The target is an SA0570 family protein from Staphylococcus: MKKMIAAVLVTGIAVTGVGAGNASAATGNTMHNVEQLQNGDTTLENAKLGDSIQSVLKHNSTPIYSESADGNEHFYEFNKKDGRFVITADGKKNKGHITRISMSYNKTNGPSFEDVKKQLGDDVISRSNYNSVTGNFGYIQDGNVSYQFSSQSPQDKDIKLYRIDIAK

The starting design is a 66-residue minibinder: MSERLEKMLEDPEQRQELFRMFSFLMSDKIKDMIENGASTSKVAKALIQKAKVVGGEDFDLEEAVR

Predicted structure:
């Protein structure tokens, strides 16, 4: 059970702005978004797990559409200014509900692998591999949220967040 | 090295199917390697490395594409 951040639930503490400043939709590959997702937010880039796919389709350009071989998963890819945004939904084309949200940012300028590890704690699954020829990669799984890390060159071992996935 | 994986990377249709089946392999890093003319052997090694990072030491991309 994650600790509640809402100070209004803590007896004897005067709080300002608690409900007013909470949980907007997660945006960008930032530590703020990592913290929001750690606290149980299921929203990434203004899409929320369980919502109708129509909530995304009516506010975005026409996606590149595809589906799984069995027709049960529906993929909606949007080329956003800051990256590649992919939504997976169940049900029928254009009528299902969101089961997975993936954002791959164009810039690997997010928080470092070590900083995200510190934020999420010792109980998460984390893996990394550094290779002087093929490059440097990192991965963290925190419940239903996964984070991917890389650097622009094999010589840069400061791998940074560039992709976030959330799934039911 | 992985002959099967390298052949999939050479054929545009099979390459698209590879990244559809294993969406966690898709990244701007890998696309940049391809666009900058990296050999299929180098791209395959990077994909195998990345697959073990994301999928764990027991995940074998070469077996998965057989």
């Amino acid at each position: 059970m994650k600790k509640m951040i809402a100070a209004v639930l803590v007896t004897g503490i005067a709080v300002t702005g608690v409900g007013a400043g909470n949980a907007s939709a997660a945006t960008g590959n930032t530590m703020h978004n990592v913290e929001q997702l750690q606290n149980g937010d299921t929203t990434l880039e203004n899409a929320k797990l369980g919502d109708s796919i129509q909530s995304v389709l009516k506010h975005n350009s026409t996606p590149i559409y595809s589906e799984s071989a069995d027709g049960n998963e529906h993929f909606y890819e949007f080329n956003k200014k800051d990256g590649r945004f992919v939504i997976t939904a169940d049900g029928k084309k254009n009528k299902g509900h969101i089961t997975r949200i993936s954002m791959s940012y164009n810039k690997t300028n997010g928080p470092s692998f070590e900083d995200v590890k510190k934020q999420l704690g010792d109980d998460v699954i984390s893996r990394s591999n550094y290779n002087s020829v093929t490059g440097n990669f990192g991965y963290i799984q925190d419940g239903n949220v996964s984070y991917q890390f890389s650097s622009q060159s094999p010589q840069d071992k400061d791998i940074k967040l560039y992709r976030i996935d959330i799934a039911k | 090295m992985s002959e099967r994986l390298e052949k999939m990377l050479e054929d545009p249709e099979q390459r698209q199917e590879l990244f559809r089946m294993f969406s966690f392999l898709m990244s701007d890093k890998i696309k940049d390697m391809i666009e900058n003319g990296a050999s299929t052997s180098k791209v395959a090694k990077a994909l195998i490395q990345k697959a073990k990072v994301v999928g764990g030491e027991d995940f074998d991309l070469e077996e998965a594409v057989r």

The site is a patch of target strands, including Arg127, Phe137, Tyr139 and Tyr162, bordered by a loop carrying Val133 and Thr134. The binder meets it with helix 4, helix 3 and the loop before helix 3. All structures and binding changes here are computed, not measured.

We begin with V54I. The binder's Val54, in helix 4, rests against target Tyr139 and Gln148, and its backbone hydrogen-bonds to Arg127. This variant's predicted binding is weaker than that of the starting design, so valine stays. It has no reliable modelled placement, which may mean there is little room for an extra carbon.

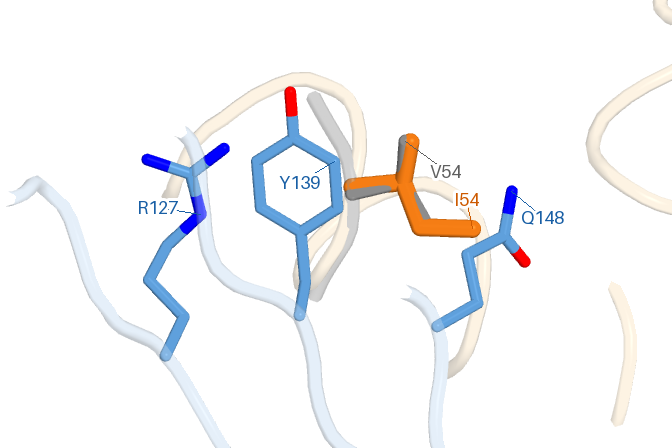
V54I laid onto the earlier pose near Arg127, Tyr139 and Gln148, with the old side chain gray, the new one orange and target residues blue. Throughout, dashed lines are the polar contacts of just the one model drawn; a bond that most other predictions lack is treated as absent in the text.

K29N replaces a helix 3 lysine lying against target Phe137. The variant outperforms the start in the prediction and becomes the working design. The binder shifts, Asn29 touches both Phe137 and Gln152, and binder Asp28 gains a hydrogen bond to Thr108. A shorter, neutral side chain may settle here more easily.

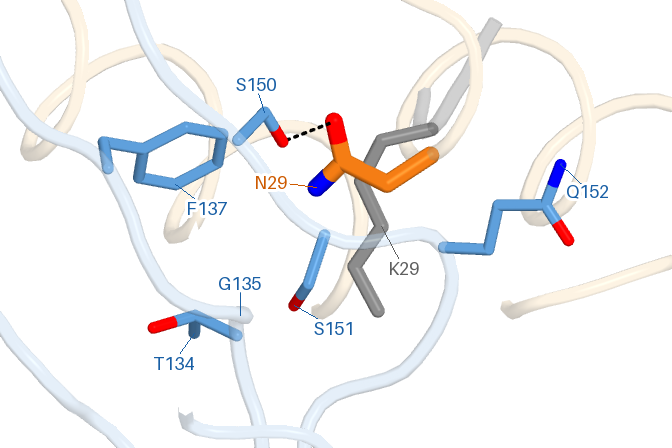
K29N near Phe137 and Gln152, with the old binder laid onto the new pose.

With K45R, at a helix 4 lysine that only brushes target Thr134, computed binding is preserved. Arginine merely grazes Val133 and Thr134, apparently adding little, and the mutation is not kept.

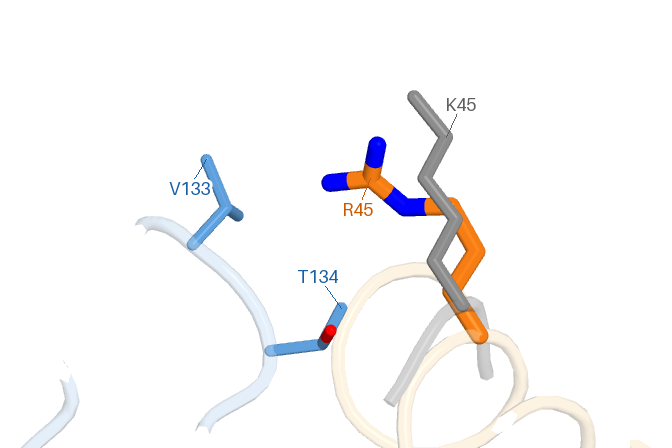
K45R beside target Val133 and Thr134.

A46L enlarges a helix 4 alanine that sits against target Thr134. Engagement with the target is predicted to fade, and alanine stays. The variant cannot be placed with confidence; plausibly, leucine crowds a spot where the helix runs close to the target loop.

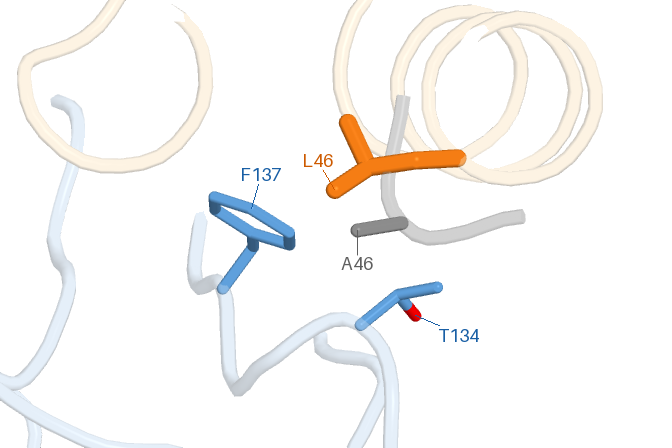
A46L with target Thr134 and Phe137.

F59Y adds a hydroxyl to a binder loop residue with no lasting target contact. Modelled binding is on par with the working design. Tyrosine finds no steady partner either, and is set aside.

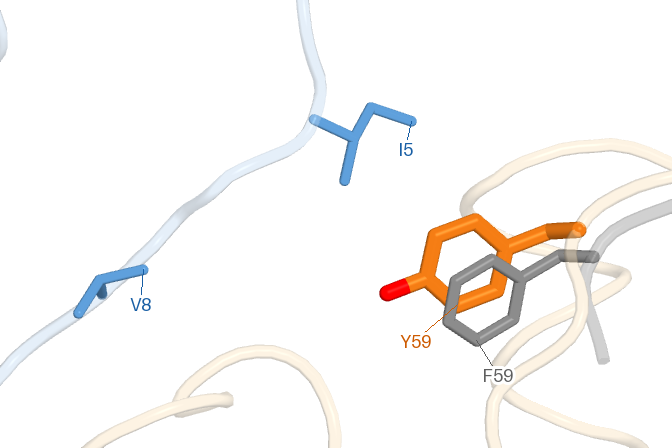
F59Y with target Ile5 and Val8.

V53Y changes a helix 4 valine nestled among target Arg127, Ser128, Asn129, Phe137, Gly138 and Tyr139. The variant falls far short of the working design in the prediction and is dropped. No dependable pose emerges, and the ring is probably too large for this hollow.

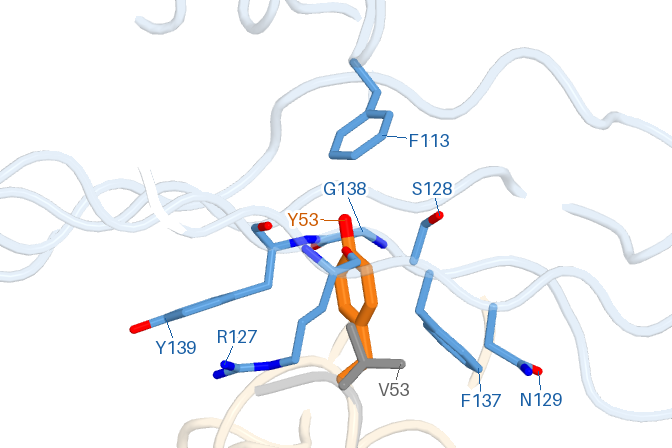
V53Y laid onto the earlier pose, among Arg127, Asn129, Phe137 and Tyr139.

S23D alters a loop serine whose backbone hydrogen-bonds to target Arg163. Predicted binding is enhanced, and the mutation joins the working design. As the pose adjusts, Asp23 keeps that bond and forms salt bridges with Arg84 and Arg163. Pairing a negative charge with these arginines is the likely benefit.

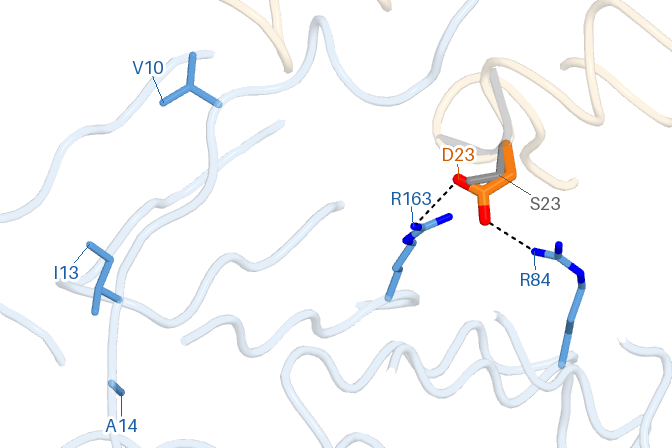
S23D with target Arg84 and Arg163.

S41E puts an acid at a helix 4 position that makes no steady target contact. Engagement is expected to remain level. Glutamate has no partner here either, so serine is retained.

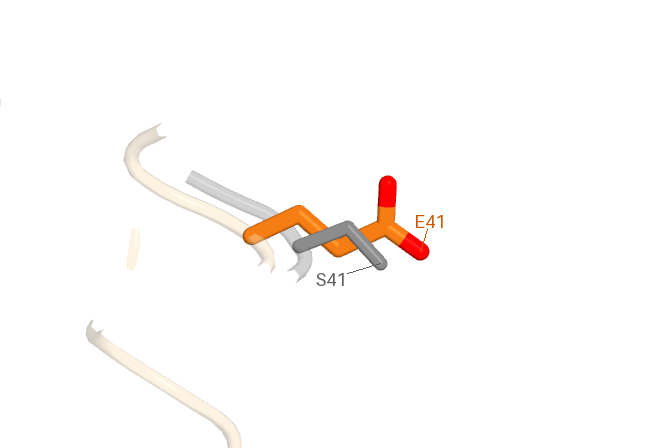
S41E, with no target residue close enough to draw.

V53L returns to the valine in the hollow by target Arg127 and Phe137. Computed binding is weaker than that of the working design, and valine stays. Leucine holds most of the contacts but loses Gly138. Together with the tyrosine result, this suggests that the hollow tolerates larger side chains poorly.

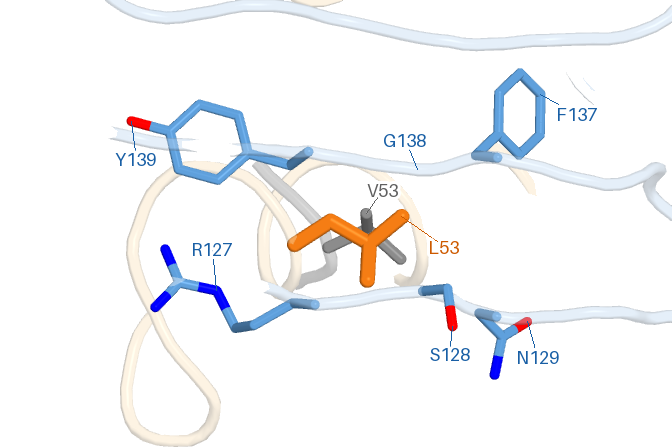
V53L among target Arg127, Asn129, Phe137 and Gly138.

D28P replaces a helix 3 aspartate that now only skims target Asn106, Thr108 and Gln152. The variant beats the working design in the prediction and takes its place. The binder shifts, proline packs against Thr108 and Tyr162, and binder Lys50 gains a hydrogen bond to Gln148. The ring probably offers a better nonpolar contact, and may also steady the start of the helix.

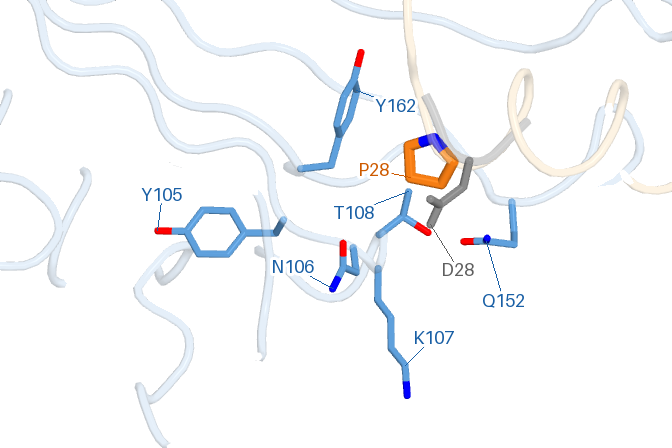
D28P with target Thr108, Gln152 and Tyr162.

G55L adds a side chain at the end of helix 4, where glycine just reaches target Arg127. Modelled binding is maintained, and the mutation is not adopted. Leucine likewise only grazes Arg127, while binder Gln49 loses a hydrogen bond to Thr134.

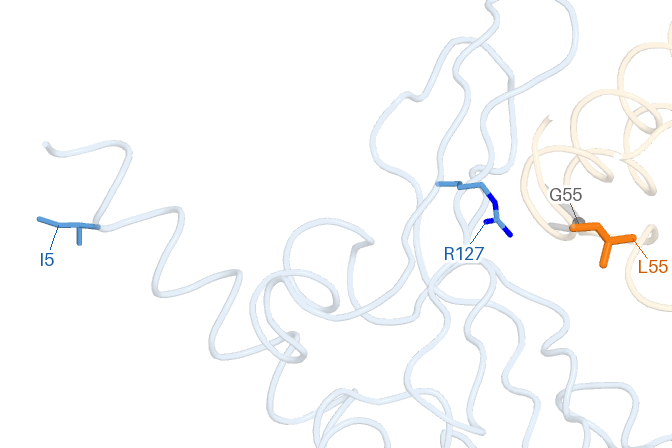
G55L near target Arg127 and Ile5.

G55K tries lysine in place of the same glycine by target Arg127. Engagement is predicted to intensify, and this becomes the working design. Lys55 itself hardly touches the target, but the pose shifts and binder Asn29 gains a hydrogen bond to Ser150 and packing against Gln152. The benefit may be indirect; the local contacts do not explain why lysine differs from leucine.

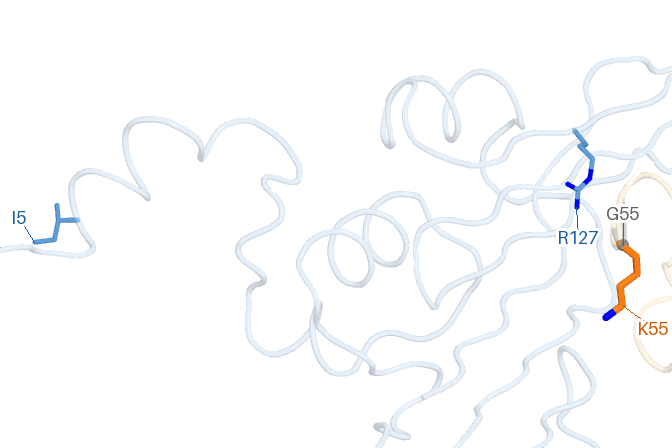
G55K near target Arg127 and Ile5.

K50N shortens a helix 4 lysine that lies on target Phe137 and hydrogen-bonds to Gln148 and Tyr162. Predicted binding is weaker than that of the working design, so lysine remains. Asparagine keeps the Phe137 contact but loses the hydrogen bonds, probably for lack of reach. The binder also moves, taking its Asn29 and Ile30 off Phe137.

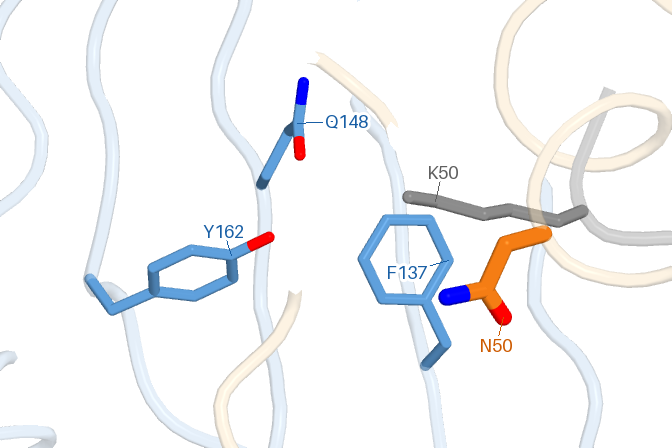
K50N with target Phe137, Gln148 and Tyr162.

K42L swaps a helix 4 lysine resting on target Val133. The variant matches the working design in the prediction and is left behind. Leucine makes the same contact, suggesting that nonpolar carbons suffice here, with or without a charge.

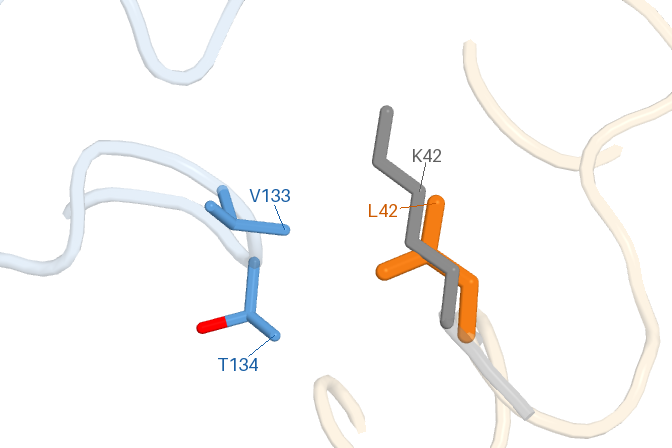
K42L beside target Val133 and Thr134.

With M26R, at a loop methionine in faint contact with target Tyr162, computed binding holds, and methionine is kept. Arg26 packs against Arg84 and hydrogen-bonds to Tyr162 through its backbone, but repulsion between the arginines may cancel those gains.

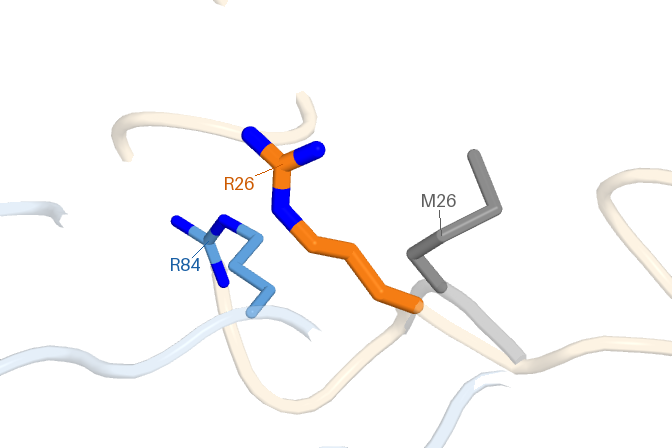
M26R next to target Arg84.

Q49N trims a helix 4 glutamine that leans on target Asn129. Engagement is expected to stay steady, and glutamine remains. Asparagine trades that packing for a hydrogen bond to Thr134, seemingly an even exchange.

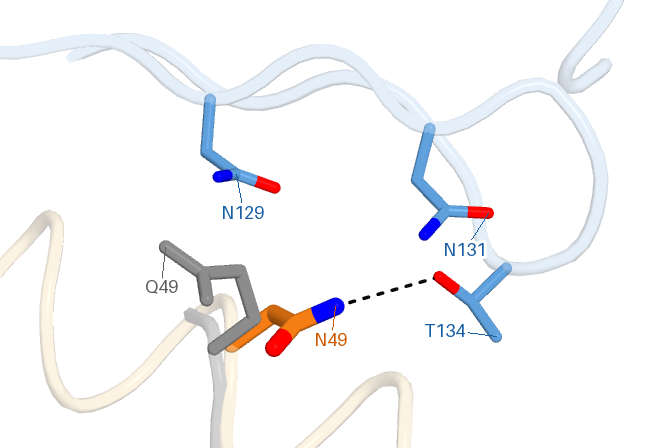
Q49N with target Asn129 and Thr134.

V54Y revisits the valine against target Tyr139 and Gln148. Predicted binding is far weaker than that of the working design, and the mutation is discarded. Tyrosine keeps the contacts and even adds a hydrogen bond to Gln148, but the binder shifts. The contacts alone do not explain the loss; as with isoleucine, extra bulk may disturb the seating of the helix.

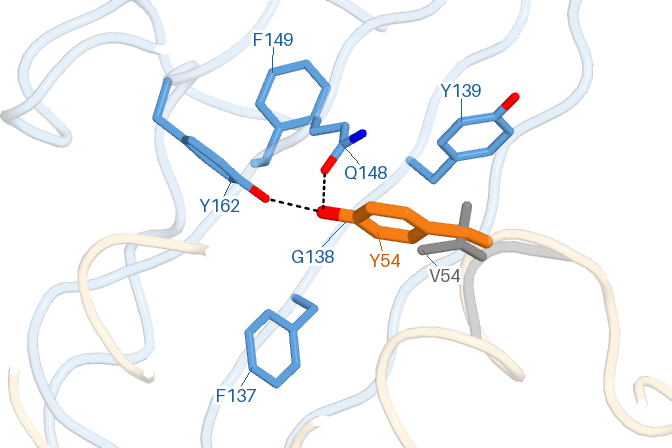
V54Y near Tyr139 and Gln148, with the old binder laid onto the new pose.

G56S changes a loop glycine just past helix 4 that brushes target Arg127. The variant is level with the working design in the prediction and is not carried forward. Serine's contact is just as faint, and a new bond from the binder's Lys55 backbone to Arg127 brings no evident benefit.

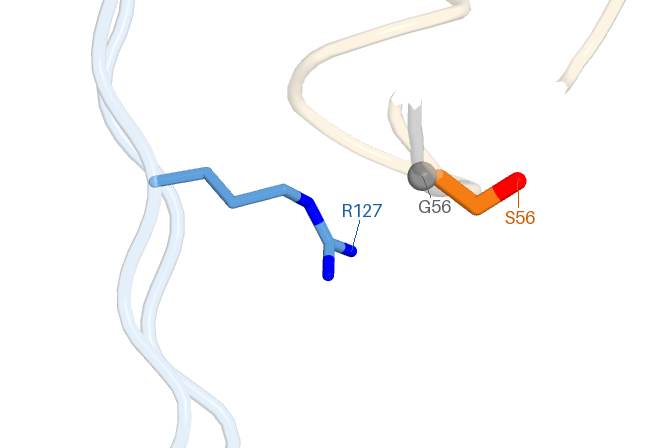
G56S beside target Arg127.

The best design overall carries S23D/D28P/K29N/G55K. It has a confidently modelled interface and is predicted to bind far better than the start: MSERLEKMLEDPEQRQELFRMFDFLMSPNIKDMIENGASTSKVAKALIQKAKVVKGEDFDLEEAVR

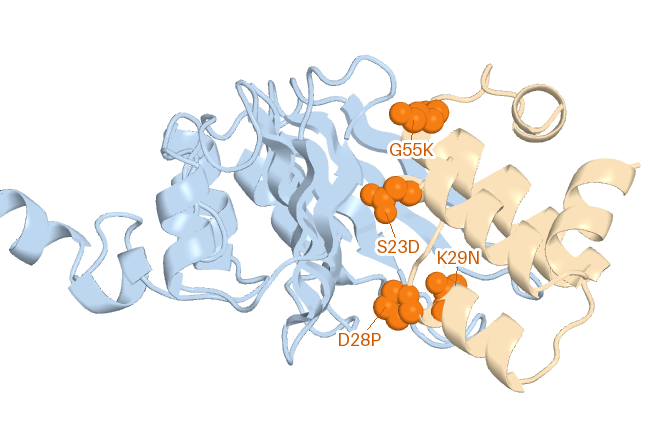
The final complex, with the target pale blue, the binder pale orange and the mutated side chains as orange spheres.

For this target, the predictions favor a close-fitting helix 4 with compact side chains: alanine at 46 against target Thr134, valine at 53 by Arg127 and Phe137, and valine at 54 against Tyr139 and Gln148. Position 50 does better with lysine, which crosses Phe137 to reach Gln148 and Tyr162, than with a short amide.

Around the start of helix 3, they favor an acid at 23 facing target Arg84 and Arg163, proline at 28 against Thr108 and Tyr162, and asparagine at 29 among Phe137, Ser150 and Gln152. Lysine is also preferred at 55, for reasons that remain unclear.

Binder positions 26, 41, 42, 45, 49, 56 and 59 accept the substitutions tried with little predicted effect. The changes to avoid are shortening Lys50 and adding bulk at 46, 53 or 54, even when the larger residue offers a new hydrogen bond.